Interviewer: What is the target, and where does the binder sit?

Designer: It is a phage tail assembly protein from Methanobrevibacter sp., possibly a single domain. The binder, an antibody Fv, is modelled against a mostly helical site with both hydrophobic and charged residues. Nothing here has been made or measured; structures and outcomes alike are computed.

Interviewer: The target sequence is: MGTELEKVNAGKVTLMIHGKEREIKFGFSAWAKLEEEYNGLKNLEKLQKDVEERPFKVIPHLLFIGLLDKEGVTEENILDDYGLNDIEMITEVFNRAIYGSLPQEESSKTEVEAK

The starting design is: VH: QVQLVQSGAEVKKPGSSVKVSCKASGGTFSSSTFHWVRQAPGQGLEWIGRISNLTDITNYNQKFKGRATITADKSTSTAYMELSSLRSEDTAVYYCARAQLLLPRLLIYWGQGTLVTVSS VL: QIQLTQSPSSLSASVGDRVTITCSASSSVSDIYWYQQKPGKAPKAWIYYTNRLASGVPSRFSGSGSGTDYTLTISSLQPEDFATYYCQQFHNKTATFGGGTKVEIK

Here is the predicted structure of the unmutated complex.
Amino acid sequence: MGTELEKVNAGKVTLMIHGKEREIKFGFSAWAKLEEEYNGLKNLEKLQKDVEERPFKVIPHLLFIGLLDKEGVTEENILDDYGLNDIEMITEVFNRAIYGSLPQEESSKTEVEAK
Amino acid sequence: QVQLVQSGAEVKKPGSSVKVSCKASGGTFSSSTFHWVRQAPGQGLEWIGRISNLTDITNYNQKFKGRATITADKSTSTAYMELSSLRSEDTAVYYCARAQLLLPRLLIYWGQGTLVTVSS
Amino acid sequence: QIQLTQSPSSLSASVGDRVTITCSASSSVSDIYWYQQKPGKAPKAWIYYTNRLASGVPSRFSGSGSGTDYTLTISSLQPEDFATYYCQQFHNKTATFGGGTKVEIK
């Protein structure tokens, strides 16, 4: 059961959105969207640049891509309950969901412990 | 291409203050996070603090609270660190480092360092 | 404030050796960041979020750990890996660095 599916699901995190605790997870459909826009995460420089230039457009967009329960939620309203001082916590939610969704490489024997 | 250019070396007397500048080019200054780190001769790295340019929130190592002031000037794309009440043990190379908004805790871009020498 | 203890403080090894550096935190942290510094140079970001290699870092480097105990491993040491390695954590809005581990090539 240490499969790629379990590794992809290890990044499940939650955020209160419109009074309801909702899961942020980058599954196959979310990764397909990221592949279309940012070549997955291979174009990290472009992702970082987009976030820095338009944080209030791009950050809600990224979270919305990973949001599992989209009922009543749009990119425009996903963060309506949050303020500017929450931006670091919000980026940490995204980062935990992203890096928990990436496959972890198993290298020869030593490498699980070293990773 | 992100580049950080720091002000030149300084020699200071105990009890005085120093203000080190860090001019940034490339990237988006107004939403970047700037960290300050020092390294005394032959010693390790010591985090002083940071500023988020998006929020203007600063955070300091408790060791430096009351003596360090970190600011940024968005019109000149320049970050500053001022250290007051200097002592000989403040002799160090002072680095600015820039983080990106999405990864504000990773010091990915570094300036060349500024040597501050505190001696009588 | 969380203290980071790196071990060993220095080591000497031959080209091709497997090298492991440890970073121990005084209390649990979420992740560890690693930096490489060569003499007379600014540090370079090396590993972030415990196990993710920064851009341009050779695949012989890896990171691992959780809670209080973290490692950086070089699977086959190369001459260009001579440097000092620092771990860093971020907790409660502040950062600390470990004391560093100097890696020397025999």
């Amino acid at each position: 059961m240490g499969t790629e599916l379990e590794k992809v699901n290890a990044g499940k995190v939650t955020l209160m959105i419109h009074g309801k605790e909702r899961e942020i997870k980058f599954g196959f459909s979310a990764w397909a969207k990221l592949e279309e826009e940012y070549n997955g995460l291979k174009n990290l420089e472009k992702l970082q640049k987009d976030v820095e230039e338009r944080p209030f457009k791009v950050i809600p967009h990224l979270l919305f891509i990973g949001l599992l329960d989209k009922e009543g939620v749009t990119e425009e309203n996903i963060l309506d309950d949050y303020g500017l001082n929450d931006i670091e916590m919000i980026t940490e939610v995204f980062n935990r969901a992203i890096y928990g969704s990436l496959p972890q490489e198993e290298s020869s024997k030593t490498e699980v412990e070293a990773k | 291409q992100v580049q950080l250019v720091q002000s030149g070396a300084e020699v200071k007397k105990p009890g005085s203050s120093v203000k080190v500048s860090c001019k940034a080019s490339g990237g988006t200054f107004s939403s970047s996070t700037f960290h300050w780190v020092r390294q005394a001769p032959g010693q390790g790295l010591e985090w002083i603090g940071r500023i988020s340019n998006l929020t203007d929130i600063t955070n300091y190592n408790q060791k430096f609270k009351g003596r360090a002031t970190i600011t940024a000037d968005k019109s000149t794309s320049t970050a500053y660190m001022e250290l007051s009440s200097l002592r000989s043990e403040d002799t160090a190379v002072y680095y600015c480092a820039r983080a990106q908004l999405l990864l504000p805790r990773l010091l990915i871009y570094w300036g060349q360092g500024t040597l501050v020498t505190v001696s009588s | 404030q969380i203290q980071l203890t790196q071990s060993p403080s220095s080591l000497s090894a031959s080209v091709g050796d497997r090298v492991t550096i440890t970073c121990s935190a005084s209390s649990s942290v979420s992740d560890i960041y690693w930096y490489q510094q060569k003499p007379g140079k600014a540090p370079k970001a090396w590993i972030y979020y415990t196990n993710r290699l920064a851009s341009g870092v050779p695949s012989r480097f890896s990171g691992s750990g959780s809670g209080t105990d973290y490692t950086l491993t070089i699977s086959s040491l190369q001459p260009e890996d001579f440097a000092t390695y620092y771990c860093q954590q971020f907790h409660n809005k502040t950062a600390t660095f470990g004391g560093g581990t100097k890696v020397e090539i025999k």

Numbering is sequential along each chain. H: and L: mark the binder's heavy and light chains, and target residues have no prefix. Does H:L54I/H:R105K improve binding?

Designer: No, it's predicted to be roughly neutral, so the start remains the working design. In CDR-H2, H:I54 keeps leucine's contacts with F56 and I87 but trades L84 for P55. In CDR-H3, H:K105 keeps arginine's salt bridge to E92 but not to E88. The pose shifts, and L:Y49 loses its hydrogen bond to E92.

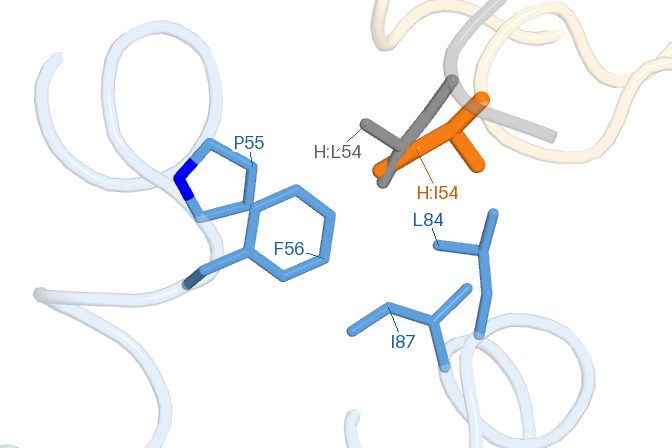
H:L54I near P55, F56, L84 and I87, with the old side chain gray, the new one orange and target residues blue. Each close-up shows one of several predicted models, with close polar atoms joined by dashes; a bond that most other predictions lack is treated as absent in the text.

Interviewer: What happens to binding when the binder carries H:P104W?

Designer: It is predicted to improve, and this variant becomes the working design. Proline in CDR-H3 simply rests against E88. Tryptophan keeps that contact and hydrogen-bonds to the E88 backbone. Its large ring and NH donor, which proline lacks, may outweigh the loss of the H:R105 salt bridge to E88 and of hydrogen bonds linking H:T28 with E52 and L:R52 with Y99.

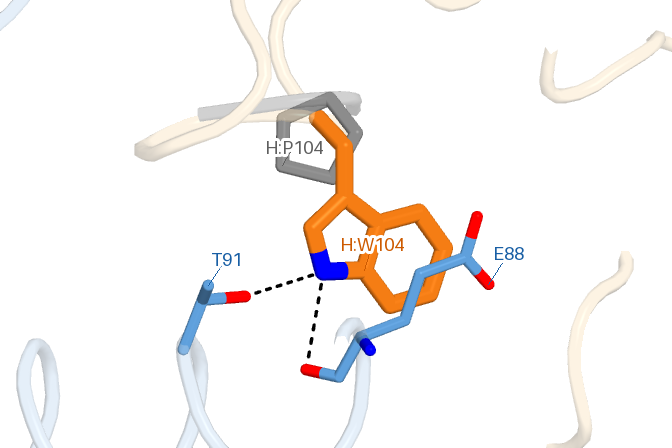
H:P104W beside E88 and T91.

Interviewer: How does the L:Y49S variant stack up against the working design?

Designer: Behind it in predicted binding, so tyrosine stays. This CDR-L2 residue hydrogen-bonds to E92 and N95 and lies against N95 and Y99. Serine makes no lasting contact, probably because it is too short to reach. The pose also shifts, and H:R105 no longer packs against E92.

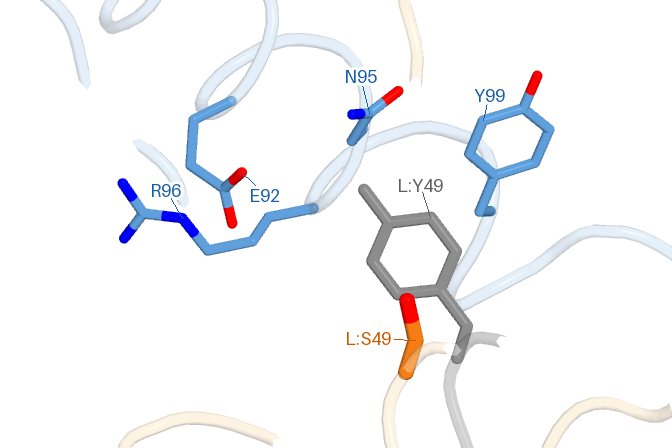
L:Y49S with E92, N95, R96 and Y99.

Interviewer: In what direction, if any, would H:Q100S/H:R105K move binding?

Designer: Upward, by prediction, and both mutations are carried forward. In CDR-H3, H:Q100 leans on Q48 and E52, whereas serine concentrates on Q48 and adds a hydrogen bond there. H:K105, like arginine, forms a salt bridge with E92 near the like-charged R96. The new hydrogen bond is a plausible reason, but neither mutation appears alone, so the credit belongs to the pair.

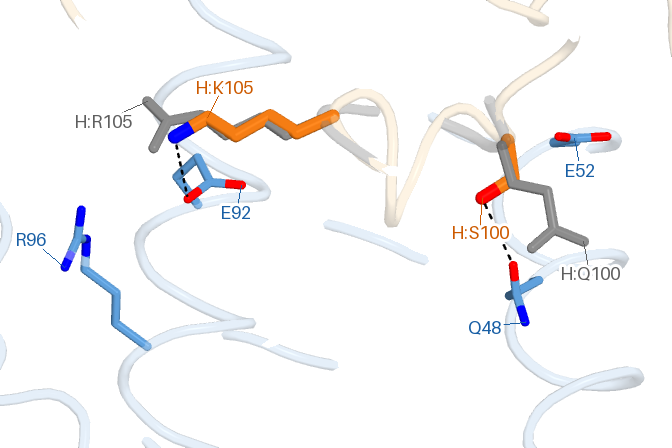
H:Q100S/H:R105K with Q48, E52, E92 and R96.

Interviewer: Is H:S100T expected to enhance or reduce affinity?

Designer: It is expected to do neither, and serine stays. Threonine preserves the hydrogen bond and packing with Q48 and also reaches E52. Elsewhere, H:K105 is no longer close to R96, but L:S30 loses a hydrogen bond to that residue. These small changes may cancel.

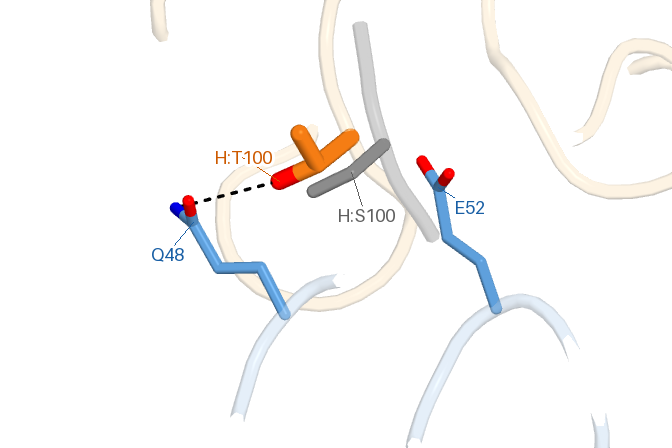
H:S100T beside Q48 and E52.

Interviewer: How does H:T33R/H:A99I alter the interaction?

Designer: The predicted interaction is greatly diminished, and neither mutation is kept. In CDR-H1, H:T33 only grazes E88, while arginine presses against it without forming a salt bridge. In CDR-H3, H:A99 brushes E52, while isoleucine finds no stable partner. The pose shifts, and despite some new contacts, the H:L101 backbone loses its hydrogen bond to E52, H:L102 leaves L47, and H:S100 stops packing against Q48. Added bulk may displace the loop, though either mutation could be responsible.

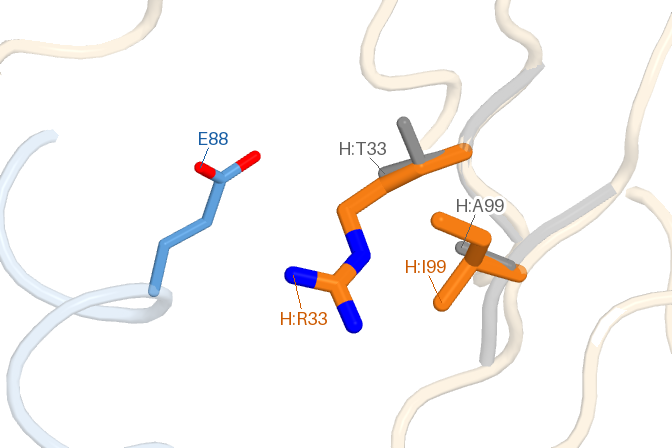
H:T33R/H:A99I near E88, with the old binder laid onto the new pose.

Interviewer: Does H:S31D/L:N51E improve binding?

Designer: No, predicted binding is far worse, so both are dropped. Aspartate in CDR-H1 still touches E52 but loses serine's hydrogen bond to its backbone. In CDR-L2, asparagine hydrogen-bonds to Q104, whereas glutamate merely skims S107. Each mutation removes a hydrogen-bond donor and brings negative charge toward an acidic stretch, which could explain the decline, but their shares cannot be separated.

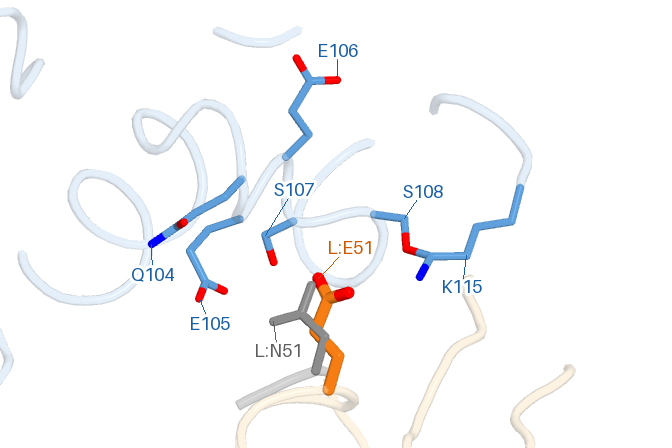
L:N51E with Q104, E105, E106 and S107.

Interviewer: What happens to binding with H:S100E?

Designer: It is predicted to stay level, and the working design keeps serine. Glutamate also hydrogen-bonds to Q48 and adds contact with E52, apparently tolerating the like charge. Serine, threonine and glutamate all make the Q48 bond, which may be why they fare alike.

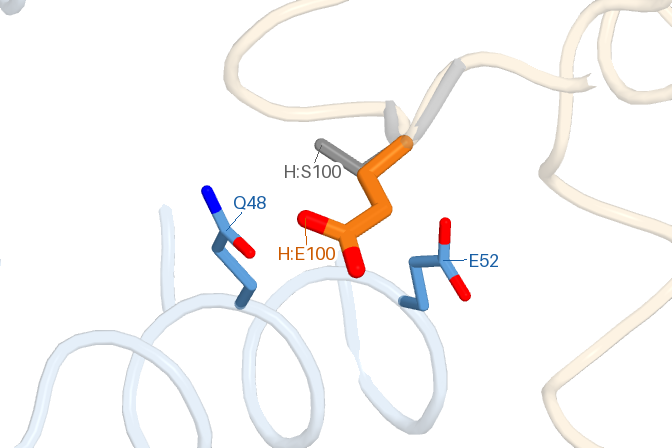
H:S100E next to Q48 and E52.

Interviewer: How does the H:I108E variant compare with the working design?

Designer: It comes out ahead in predicted binding and becomes the working design. Isoleucine at this CDR-H3 position has no persistent target contact, while glutamate accepts a hydrogen bond from Q48, a likely source of the gain. H:T28 also regains its backbone bond to E52. L:Y49 now lies against R96 but loses its hydrogen bonds to E92 and N95, and L:N51 loses its bond to Q104.

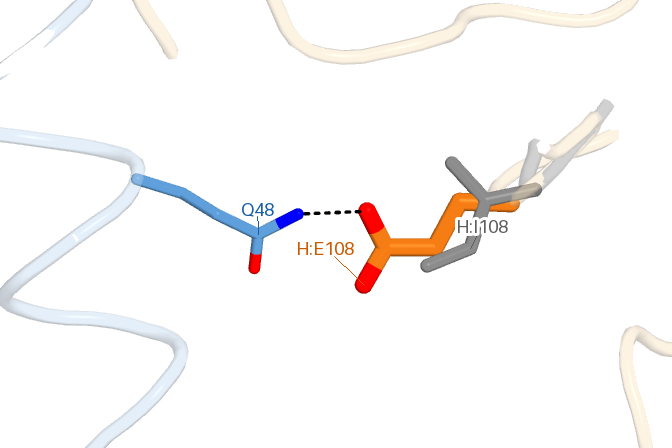
H:I108E beside Q48.

Interviewer: Which way, if any, would H:L102K move binding?

Designer: Sharply downward in the prediction, so leucine stays. This CDR-H3 leucine nestles among L47, V51 and F94. Lysine retains L47, F94 and the backbone bond to N95, and even adds hydrogen bonds to N95 and Y99, but trades V51 for Q48. H:T28 also loses its bond to E52. Placing a charge in this hydrophobic patch probably costs more than the new bonds repay.

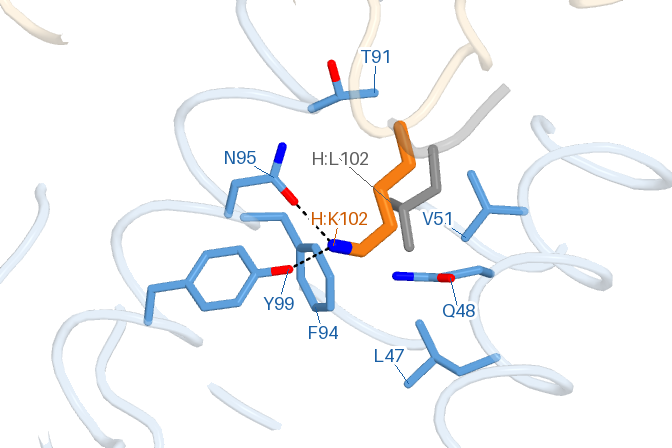
H:L102K among L47, Q48, V51, F94, N95 and Y99.

Interviewer: Is L:R52K expected to raise or lower affinity?

Designer: Neither is expected, and arginine remains. Both side chains lie against Y99 from CDR-L2, so a long, positively charged residue of either kind seems to serve. Nearby, L:Y49 recovers its hydrogen bond to E92 and gives up contact with R96.

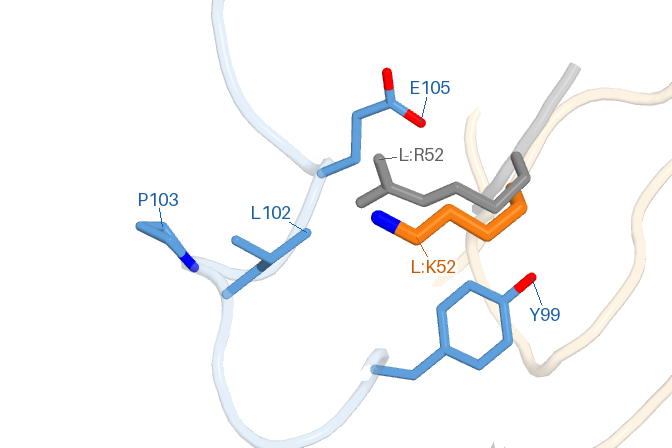
L:R52K with Y99, L102, P103 and E105.

Interviewer: Describe how H:T55Q alters the interaction.

Designer: It leaves the predicted strength essentially unaltered and is not adopted. Threonine in CDR-H2 touches L84. Glutamine instead hydrogen-bonds to the backbones of L84 and N85 and meets I87 and E88. Those bonds may only repay the cost of taking a flexible polar side chain out of water.

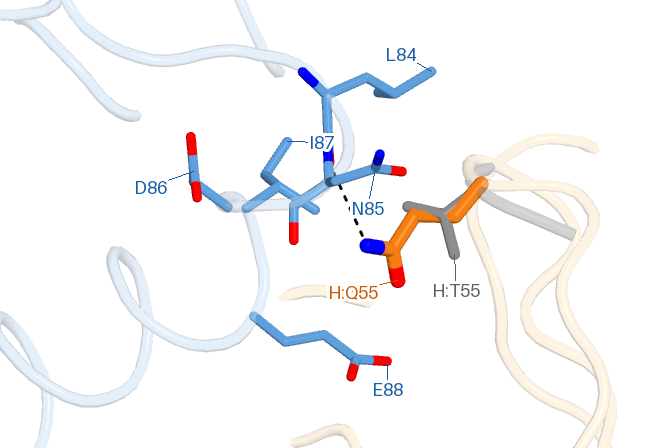
H:T55Q alongside L84, N85, I87 and E88.

Interviewer: Does H:A99R improve binding?

Designer: No, it makes predicted binding far worse, and alanine stays. Arginine exchanges alanine's faint contact with E52 for a salt bridge to E92, but the pose shifts. Although H:T33 gains a hydrogen bond to E88, H:S100 lets go of Q48 and H:T28 loses its bond to E52. Both variants with a larger residue here move the binder and fare badly, suggesting that a small one helps seat CDR-H3.

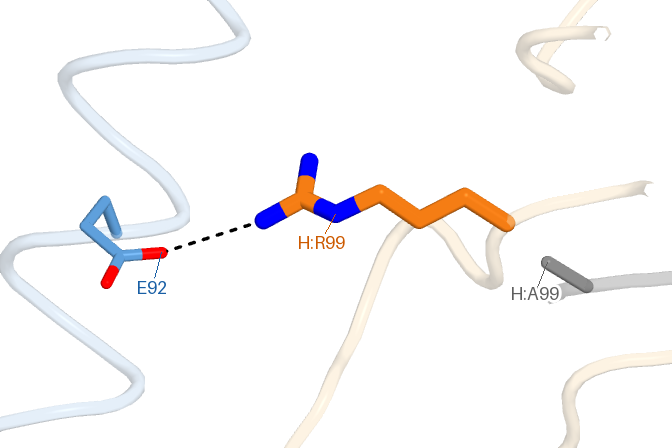
H:A99R with E92.

Interviewer: What happens to binding when the binder carries H:S52N/H:I57Y?

Designer: It is predicted to hold level, leaving the working design unchanged. Within CDR-H2, asparagine turns serine's glancing contact with E88 into a hydrogen bond, while tyrosine loses isoleucine's contact with N85. The gain and loss may offset each other, or both may matter little.

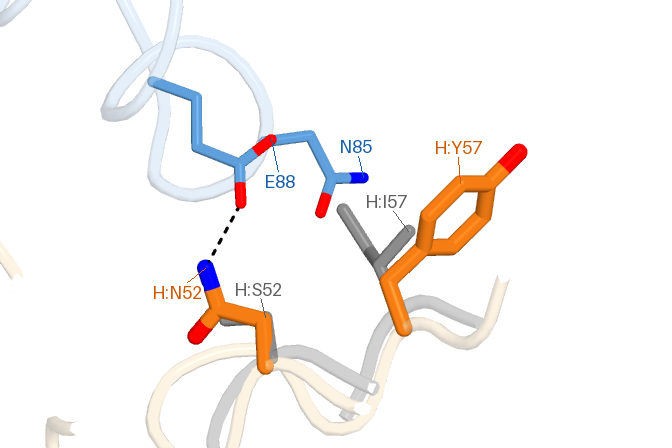
H:S52N/H:I57Y near N85 and E88.

Interviewer: Which design is best overall?

Designer: The one carrying H:Q100S/H:P104W/H:R105K/H:I108E. It is predicted to bind far better than the start, with a confidently modelled interface.

Its sequence is: VH: QVQLVQSGAEVKKPGSSVKVSCKASGGTFSSSTFHWVRQAPGQGLEWIGRISNLTDITNYNQKFKGRATITADKSTSTAYMELSSLRSEDTAVYYCARASLLLWKLLEYWGQGTLVTVSS VL: QIQLTQSPSSLSASVGDRVTITCSASSSVSDIYWYQQKPGKAPKAWIYYTNRLASGVPSRFSGSGSGTDYTLTISSLQPEDFATYYCQQFHNKTATFGGGTKVEIK

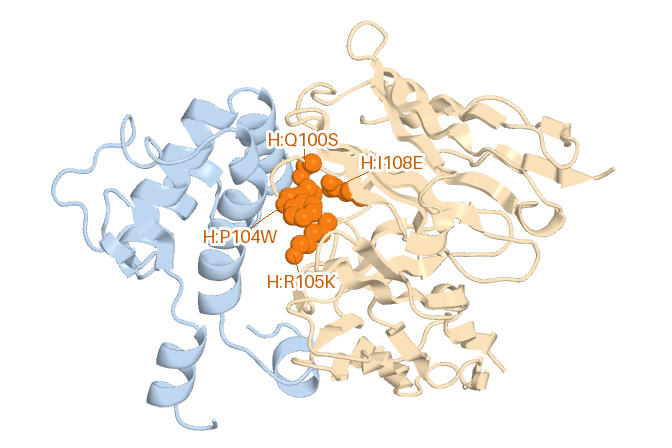
The whole final complex, with the target pale blue, the binder pale orange and side chains that differ from the start as orange spheres.

Interviewer: What does this target want from a binder?

Designer: The predictions favor a hydrophobic CDR-H3 center with polar contacts around it. H:L101 and H:L102 cover L47, V51, P55, I87 and F94, while H:W104 supplies a large ring and hydrogen bonding near E88 and T91. Q48 suits hydrogen-bonding partners: glutamate at H:108, and serine, threonine or glutamate at H:100. Positive side chains at H:50, H:98 and H:105 pair with E88, E52 and E92 respectively, and an aromatic L:Y49 spans N95 and Y99.

They disfavor lysine at H:102, bulk at H:99, shrinking L:49 to serine, and acidic residues at H:31 and L:51 together. An extra hydrogen bond or salt bridge does not ensure better predicted binding, especially when it comes with a shifted pose or a charge in the hydrophobic center.